Mutating a minibinder against mitochondrial glutaredoxin-2

The surface this binder covered on mitochondrial glutaredoxin-2 spanned two helical segments and the loops beside them. One offered an exposed proline and tyrosine next to basic side chains. The other began at a run of glycines and continued through an alanine, a lysine and a methionine.

Target sequence: MGGNQSMEKARKDVIMNSQAAQFVQDKVKDNCVTVFSKSSCPYCKIAKRCLDDVGAKYESVELSDREDMSDIQDVLQAMTGERTVPQVFINGSCIGGGATTKMLHQEGRLRNLVQECGGIRQDGE

Starting binder, 71 residues: NIFKKLGEFKTKEDLEDYLDEMIEKALDRLLNSPERTRRSAERPERYPSRFYDEAIEQYEELMRAQGFFNQ

Predicted complex (target, then binder):
Amino acid sequence: MGGNQSMEKARKDVIMNSQAAQFVQDKVKDNCVTVFSKSSCPYCKIAKRCLDDVGAKYESVELSDREDMSDIQDVLQAMTGERTVPQVFINGSCIGGGATTKMLHQEGRLRNLVQECGGIRQDGE
Amino acid sequence: NIFKKLGEFKTKEDLEDYLDEMIEKALDRLLNSPERTRRSAERPERYPSRFYDEAIEQYEELMRAQGFFNQ
């Protein structure tokens, strides 16, 4: 029987009921674009530059120096399957990390995704 | 080999800029490769960046040792 899978689901449920989980979910819900990021992170810089190139308004959640950094990364792993940064969320869904963001940008798709939830800067923003 | 060139960088930021550019060029080659696989395109961050932290740590140790001996 799937006892190991049942225990993993229970652990995931505990993580997703944490204060860190509420914080992550609020950020993702409240912003068209949210980037979970760390300092000294080349792919984080790549993701942010691609978003800047299309004029995206994005919320950057910097995990370096946060006491709850590991808790937030546990939540990200439970939500997306990946613990690493960057993780880029658009319109409530994780699109991937820095490489995926750049791939979408090169294909002309990144701007469209951000535009769908109204995340493109307007004049004077 | 970047580890043999660490002393050529005047600041940590100069090394970081060089590493950032090198990593992005490697990513561009991967994304433009006709043989790229879905898995490689989805997870390239792991591949080059494991040496990034090592290079920064060794640079900081090198600069600390040089400053120590020059005092």

All structures and binding effects here were computed, not measured.

At the start, the binder's second helix laid I23, L27 and L31 across this surface, while its D20, E24 and D28 paired with basic target residues. The third helix reached target S40, P42, Y43, E82, G98 and A99. Each round mutated the current lead, meaning the best design up to that point, and only improvements were carried forward.

1. The first mutation was E to K at position 45, in the third helix. The glutamate lay against target Y43 and hydrogen-bonded to the backbone of target G98 and A99. Following this change, the target was predicted to be bound far worse than by the starting design, and no reliable pose emerged. Backbone NH groups at the start of a helix suit a carboxylate, and lysine probably could not stand in as their acceptor.

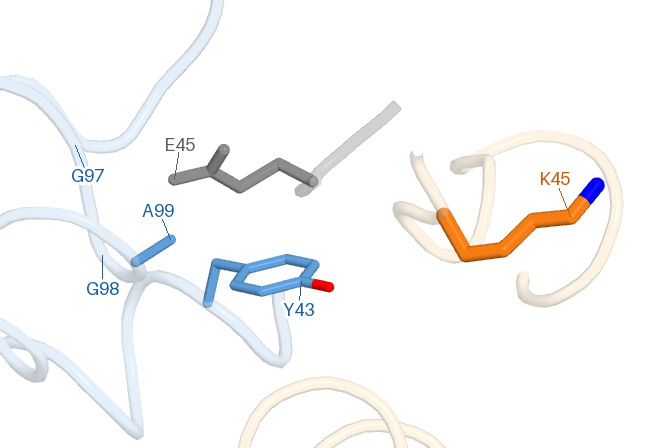
E to K at position 45, overlaid on the earlier pose near target Y43, G97, G98 and A99, with the old side chain gray, the new one orange and target residues blue. Here and below, any dashes link polar atoms that lie close in one sampled model; the text follows the consensus of the predictions, so the two can differ.

2. Next came L to P at position 27, in the second helix, where leucine touched target Y43, I46, A99 and K102. With proline in place, the modelled binder fell far short of the current lead and could not be placed with confidence. Proline likely both distorted the helix and removed a central piece of nonpolar packing.

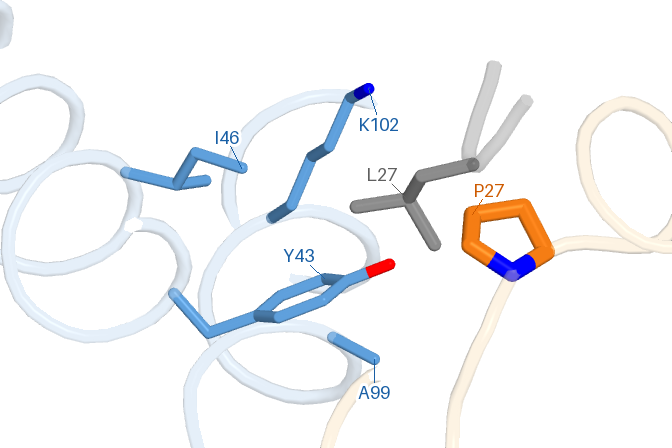
L to P at position 27, with target Y43, I46, A99 and K102.

3. This round combined P to L at position 44 with Y to F at position 52, both in the third helix. The proline had rested on target A99, the tyrosine on target S40 and P42. Versus the current lead, the variant was predicted to be the stronger binder, and both mutations were kept. L44 only grazed target Y43, while F52 retained the tyrosine's partners. Elsewhere, binder R36 gained hydrogen bonds to target Q106 and the M103 backbone, and binder R38 gained one to the target's I95 backbone. Binder L27 and P48 lost their packing against target Y43, as did binder R43 against target E82. The binder may have settled into a better position, but neither mutation could be credited alone.

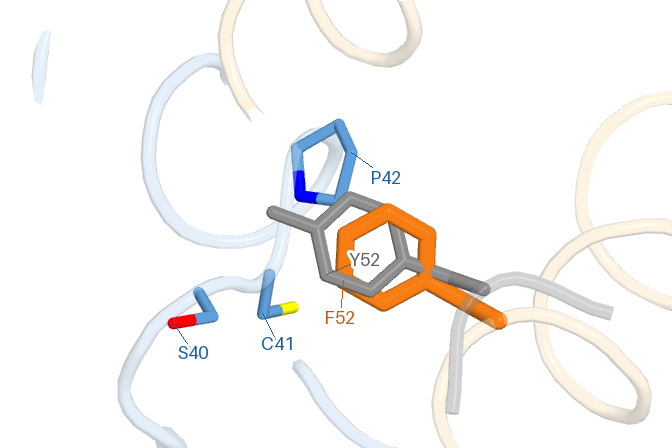
Y to F at position 52, with the old binder overlaid on the new pose near target S40, C41 and P42.

4. E to D at position 24 shortened a second-helix side chain that formed salt bridges with target R49 and K102. With aspartate, computed binding came out far weaker than for the current lead, with no dependable pose. Since the charge was the same, glutamate's extra methylene was probably needed to reach both partners, though aspartate's lower helix propensity may also have mattered.

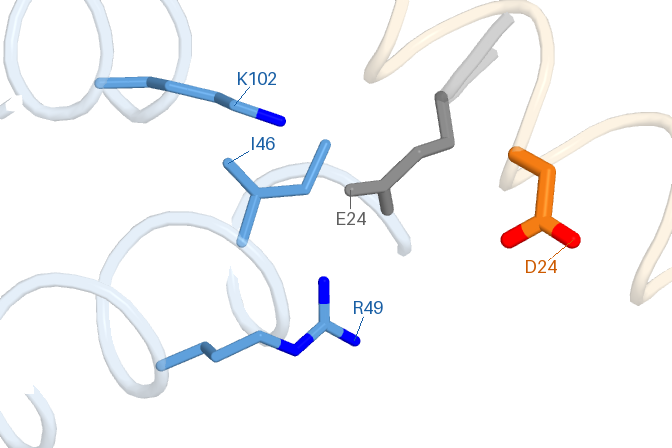
E to D at position 24, overlaid on the earlier pose near target I46, R49 and K102.

5. R to E at position 43 reversed a third-helix charge that by now had no lasting contact with the target. The predicted effect on binding was negligible, so the lead kept its arginine. The glutamate found no steady partner either, which likely explained the tolerance.

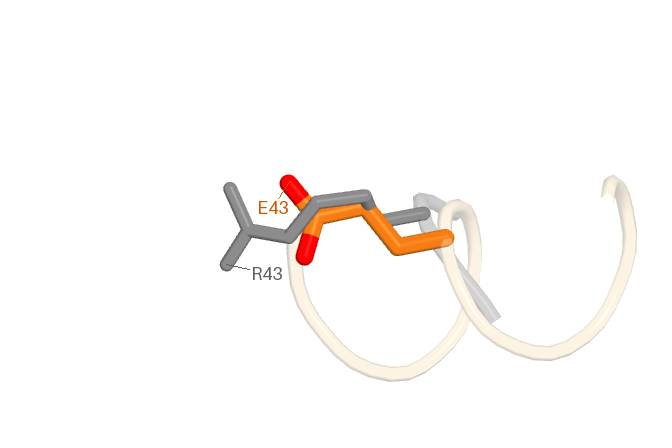
R to E at position 43, with no target residue near enough to draw.

6. I to W at position 23 came with F to Y at position 52. The isoleucine, in the second helix, touched target P42 and Y43, and the phenylalanine touched target S40 and P42. In this variant, the binder's modelled hold on the target was weaker. Both new residues kept those partners, binder L27 regained target Y43, and binder E42 added a hydrogen bond to target T100. The contacts therefore did not explain the loss, which could have come from tryptophan's bulk, the restored hydroxyl or both.

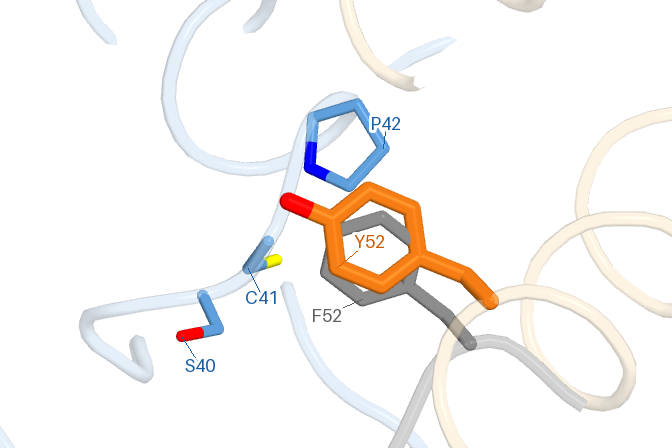
F to Y at position 52, with target S40, C41 and P42.

7. E to Q at position 16 neutralized a second-helix residue that hydrogen-bonded to target S40. Following the mutation, the target was expected to be bound about as well as by the current lead. Glutamine only brushed S40, suggesting that this peripheral hydrogen bond contributed little.

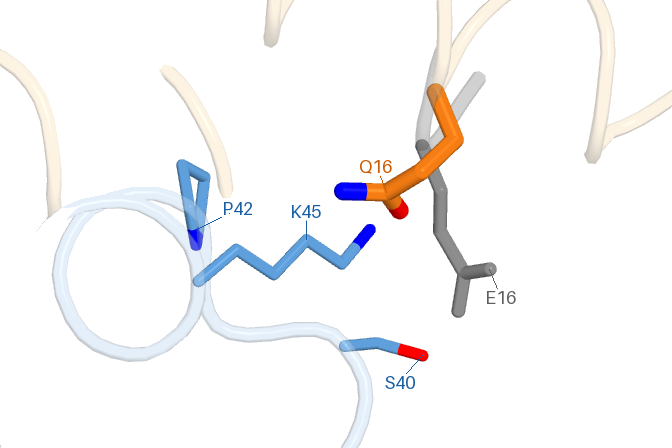
E to Q at position 16, with target S40, P42 and K45.

8. L to I at position 44 reshaped a side chain that only skimmed target Y43. With isoleucine in place, the binder roughly matched the current lead in the prediction. I44 made glancing contact with target Y43 and A99, while binder E45 lost its packing against A99. Neither isomer seemed buried enough for its branching to matter.

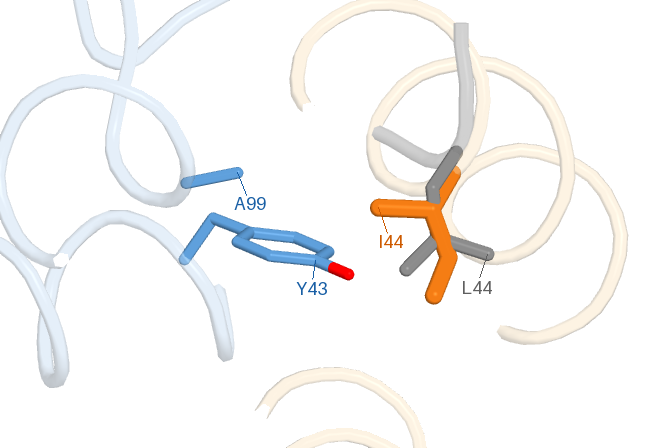
L to I at position 44, with target Y43 and A99.

9. E to R at position 45 replaced the glutamate that now sat against target Y43, G97 and A99 and still hydrogen-bonded to the G98 and A99 backbone. Versus the current lead, this was predicted to be a much weaker binder, and its pose was uncertain. Like lysine, arginine presumably put a positive hydrogen-bond donor where the target's backbone called for an acceptor.

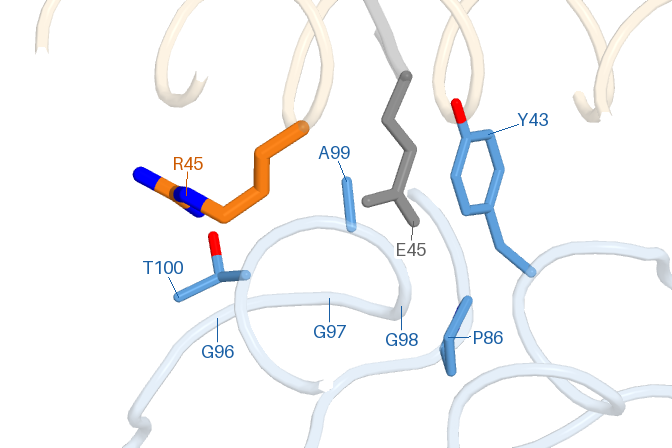
E to R at position 45, with target Y43, P86 and G96 through T100.

10. L to V at position 31 was paired with R to W at position 36. The second-helix leucine contacted target K102, M103 and Q106. The arginine, in the loop that followed, lay on target M103, hydrogen-bonded to its backbone and to Q106, and formed a salt bridge with E107. With both mutations, computed binding came out far weaker, leaving no trustworthy pose. Valine may have been too short, and tryptophan could hardly reproduce that polar network, but their effects were not separated.

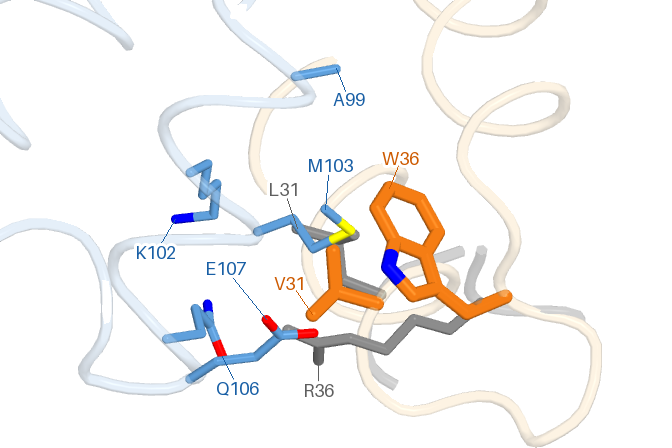
L to V at position 31 and R to W at position 36, with target A99, K102, M103, Q106 and E107.

11. F to A at position 52 removed the ring that covered target S40 and P42. This had essentially no predicted effect, and the lead kept phenylalanine. Alanine still touched P42, though no longer S40, so a small nonpolar contact apparently sufficed here.

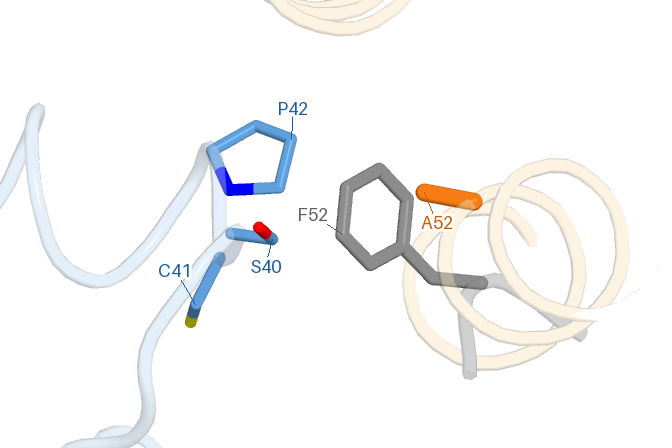
F to A at position 52, with target S40, C41 and P42.

12. R to E at position 36 and F to D at position 52 introduced two acids. The arginine had engaged target M103, Q106 and E107, and the phenylalanine target S40 and P42. The variant's predicted hold on the target was far weaker, and no convincing complex emerged. Binder E36 may have repelled target E107, while D52 may have been costly to desolvate beside target P42. Either could have caused the drop.

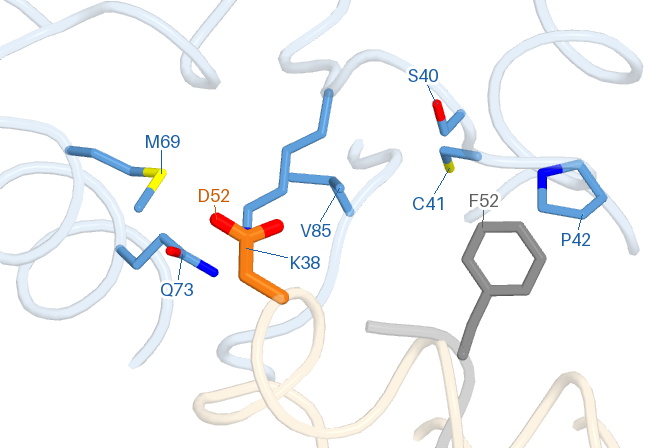
F to D at position 52, overlaid on the earlier pose among target residues including S40, C41, P42 and V85.

13. A to V at position 41 enlarged a third-helix residue resting on target A99. Following this mutation, the target was predicted to be bound better, and the variant became the current lead. Valine kept A99 and also reached target M103, so its extra methyl groups probably filled space over this nonpolar patch.

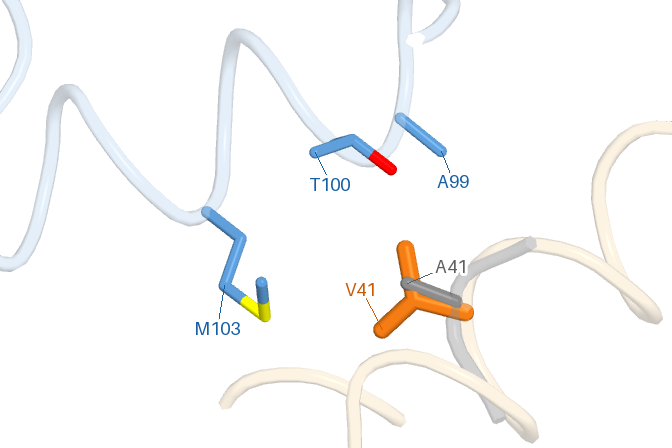
A to V at position 41, with target A99, T100 and M103.

14. E to Y at position 16 came with E to I at position 45. The first glutamate hydrogen-bonded to target S40, and the second engaged target Y43 and G97 through A99. With both mutations in place, the modelled binder badly underperformed the current lead and had no reliable pose. Given rounds 1, 7 and 9, losing the carboxylate at 45 was the likelier cause, although the tyrosine was not tested alone.

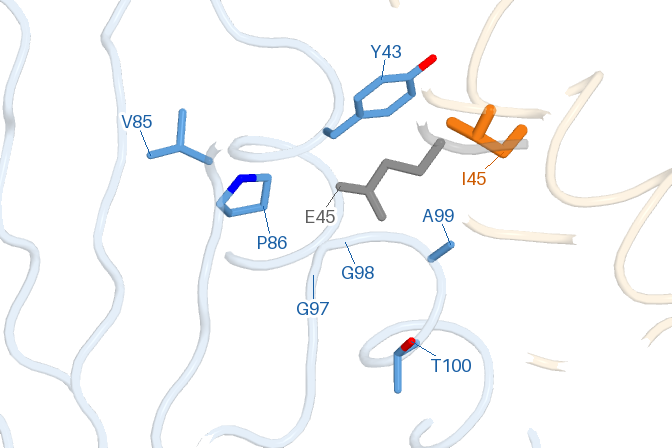
E to I at position 45, with target Y43, V85, P86 and G97 through T100.

15. This round made L to K at position 31 and L to P at position 44. L31 had nestled against target K102, M103 and Q106, whereas L44 hardly reached target Y43. Versus the current lead, the variant was predicted to be far weaker, and its placement was unresolved. The starting design had accommodated proline at 44, so suspicion fell more on the lysine, which put a positive charge beside target K102, but proline may have contributed.

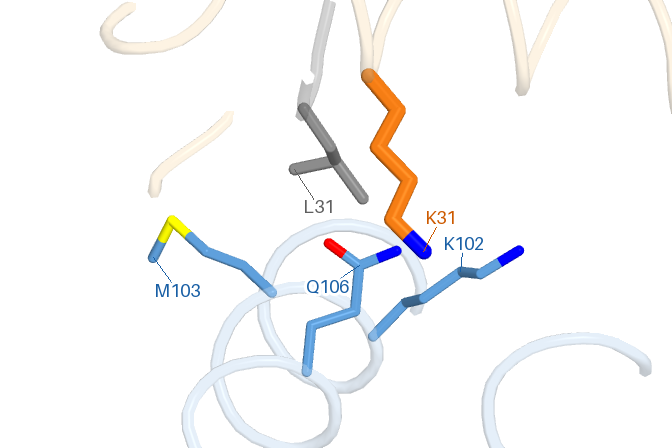
L to K at position 31, overlaid on the earlier pose near target K102, M103 and Q106.

16. L to H at position 31 accompanied D to E at position 53. The leucine touched target K102, M103 and Q106, while the third-helix aspartate had no regular target partner. With this pair, computed binding came out far weaker than for the current lead, without a credible pose. Histidine's polar ring was probably a poor substitute for leucine, though the conservative change at 53 could not be ruled out.

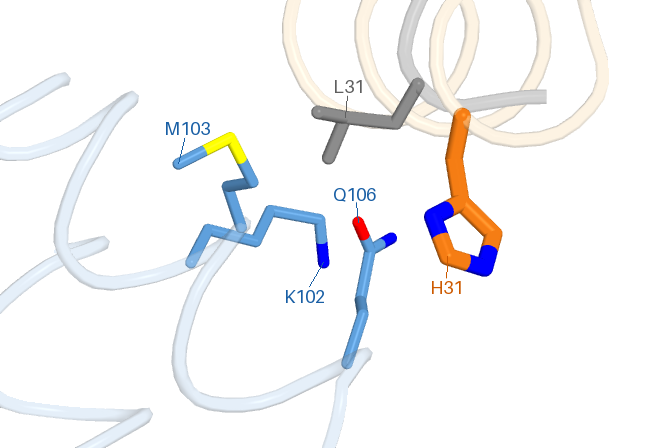
L to H at position 31, with target K102, M103 and Q106.

17. P to M at position 48 replaced a third-helix proline in faint contact with target Y43. The predicted effect was strongly favorable, and the variant became the current lead. Methionine packed against Y43, while binder R38 lost its packing against target M103. A flexible, sulfur-containing side chain likely suited the aromatic ring, and removing proline may also have steadied the helix.

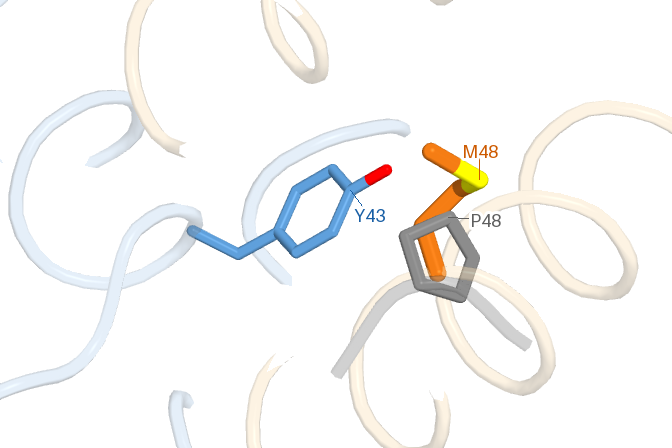
P to M at position 48, with target Y43.

18. S to T at position 49 added a methyl group to the neighboring residue, which lightly touched target Y43. The binder's modelled hold on the target was about unchanged, so serine stayed. Threonine's contact with Y43 was just as light, suggesting that the methyl found little to pack against.

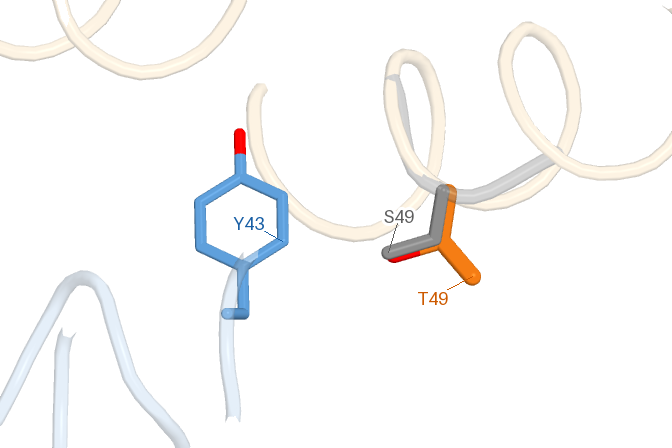
S to T at position 49, with target Y43.

19. R to I at position 38 replaced a third-helix arginine that hydrogen-bonded to the backbone of target I95. Following the change, the target was expected to be bound about as well as by the current lead, which was retained. Isoleucine lacked that bond and merely brushed target T100 and M103, so the bond was probably dispensable.

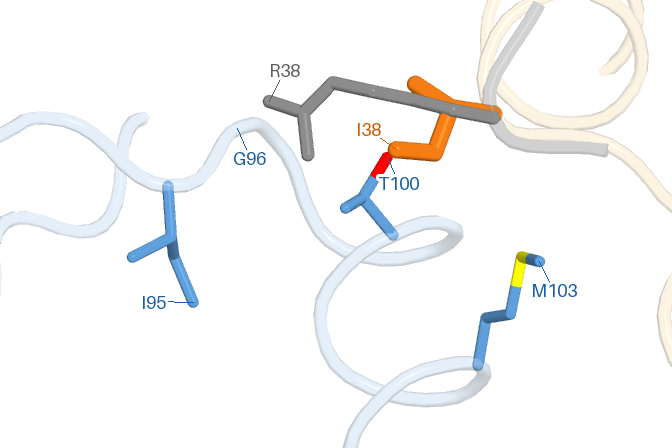
R to I at position 38, with target I95, G96, T100 and M103.

The best design overall came from round 17. It carried A to V at position 41, P to L at position 44, P to M at position 48 and Y to F at position 52. Its interface was modelled with confidence, and its predicted binding was far better than the starting design's.

Final sequence: NIFKKLGEFKTKEDLEDYLDEMIEKALDRLLNSPERTRRSVERLERYMSRFFDEAIEQYEELMRAQGFFNQ

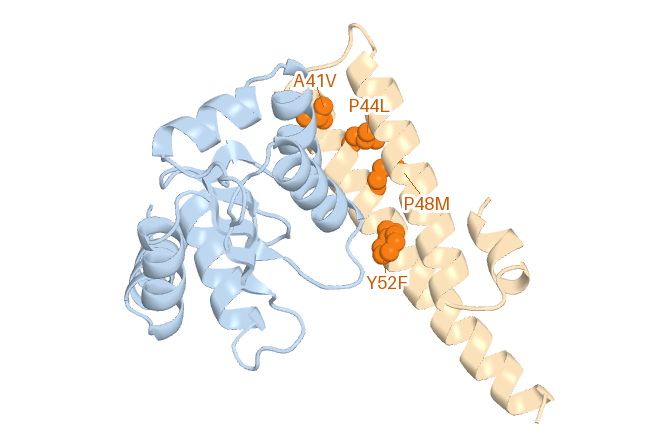
The whole final complex, with the target pale blue, the binder pale orange and the side chains that differ from the start as orange spheres.

Against this target, the predictions favored a glutamate at binder position 45, facing the target's G98 and A99 backbone, and another at 24, long enough to bridge target R49 and K102. They also favored nonpolar packing: leucine at 27 on target I46, A99 and K102, valine at 41 on target A99 and M103, and especially methionine at 48 on target Y43. Binder L31 and R36 looked worth keeping near target M103, though both were changed only in pairs, as was I23. The salt bridges from binder D20 and D28 went untested.

Binder positions 16, 38, 43, 44 and 49 tolerated the single mutations tried, and 52 accepted alanine in place of phenylalanine. The predictions argued against a positive charge at 45, a shorter acid at 24, proline at 27 and, less certainly, smaller or polar residues at 31 or loss of the arginine at 36.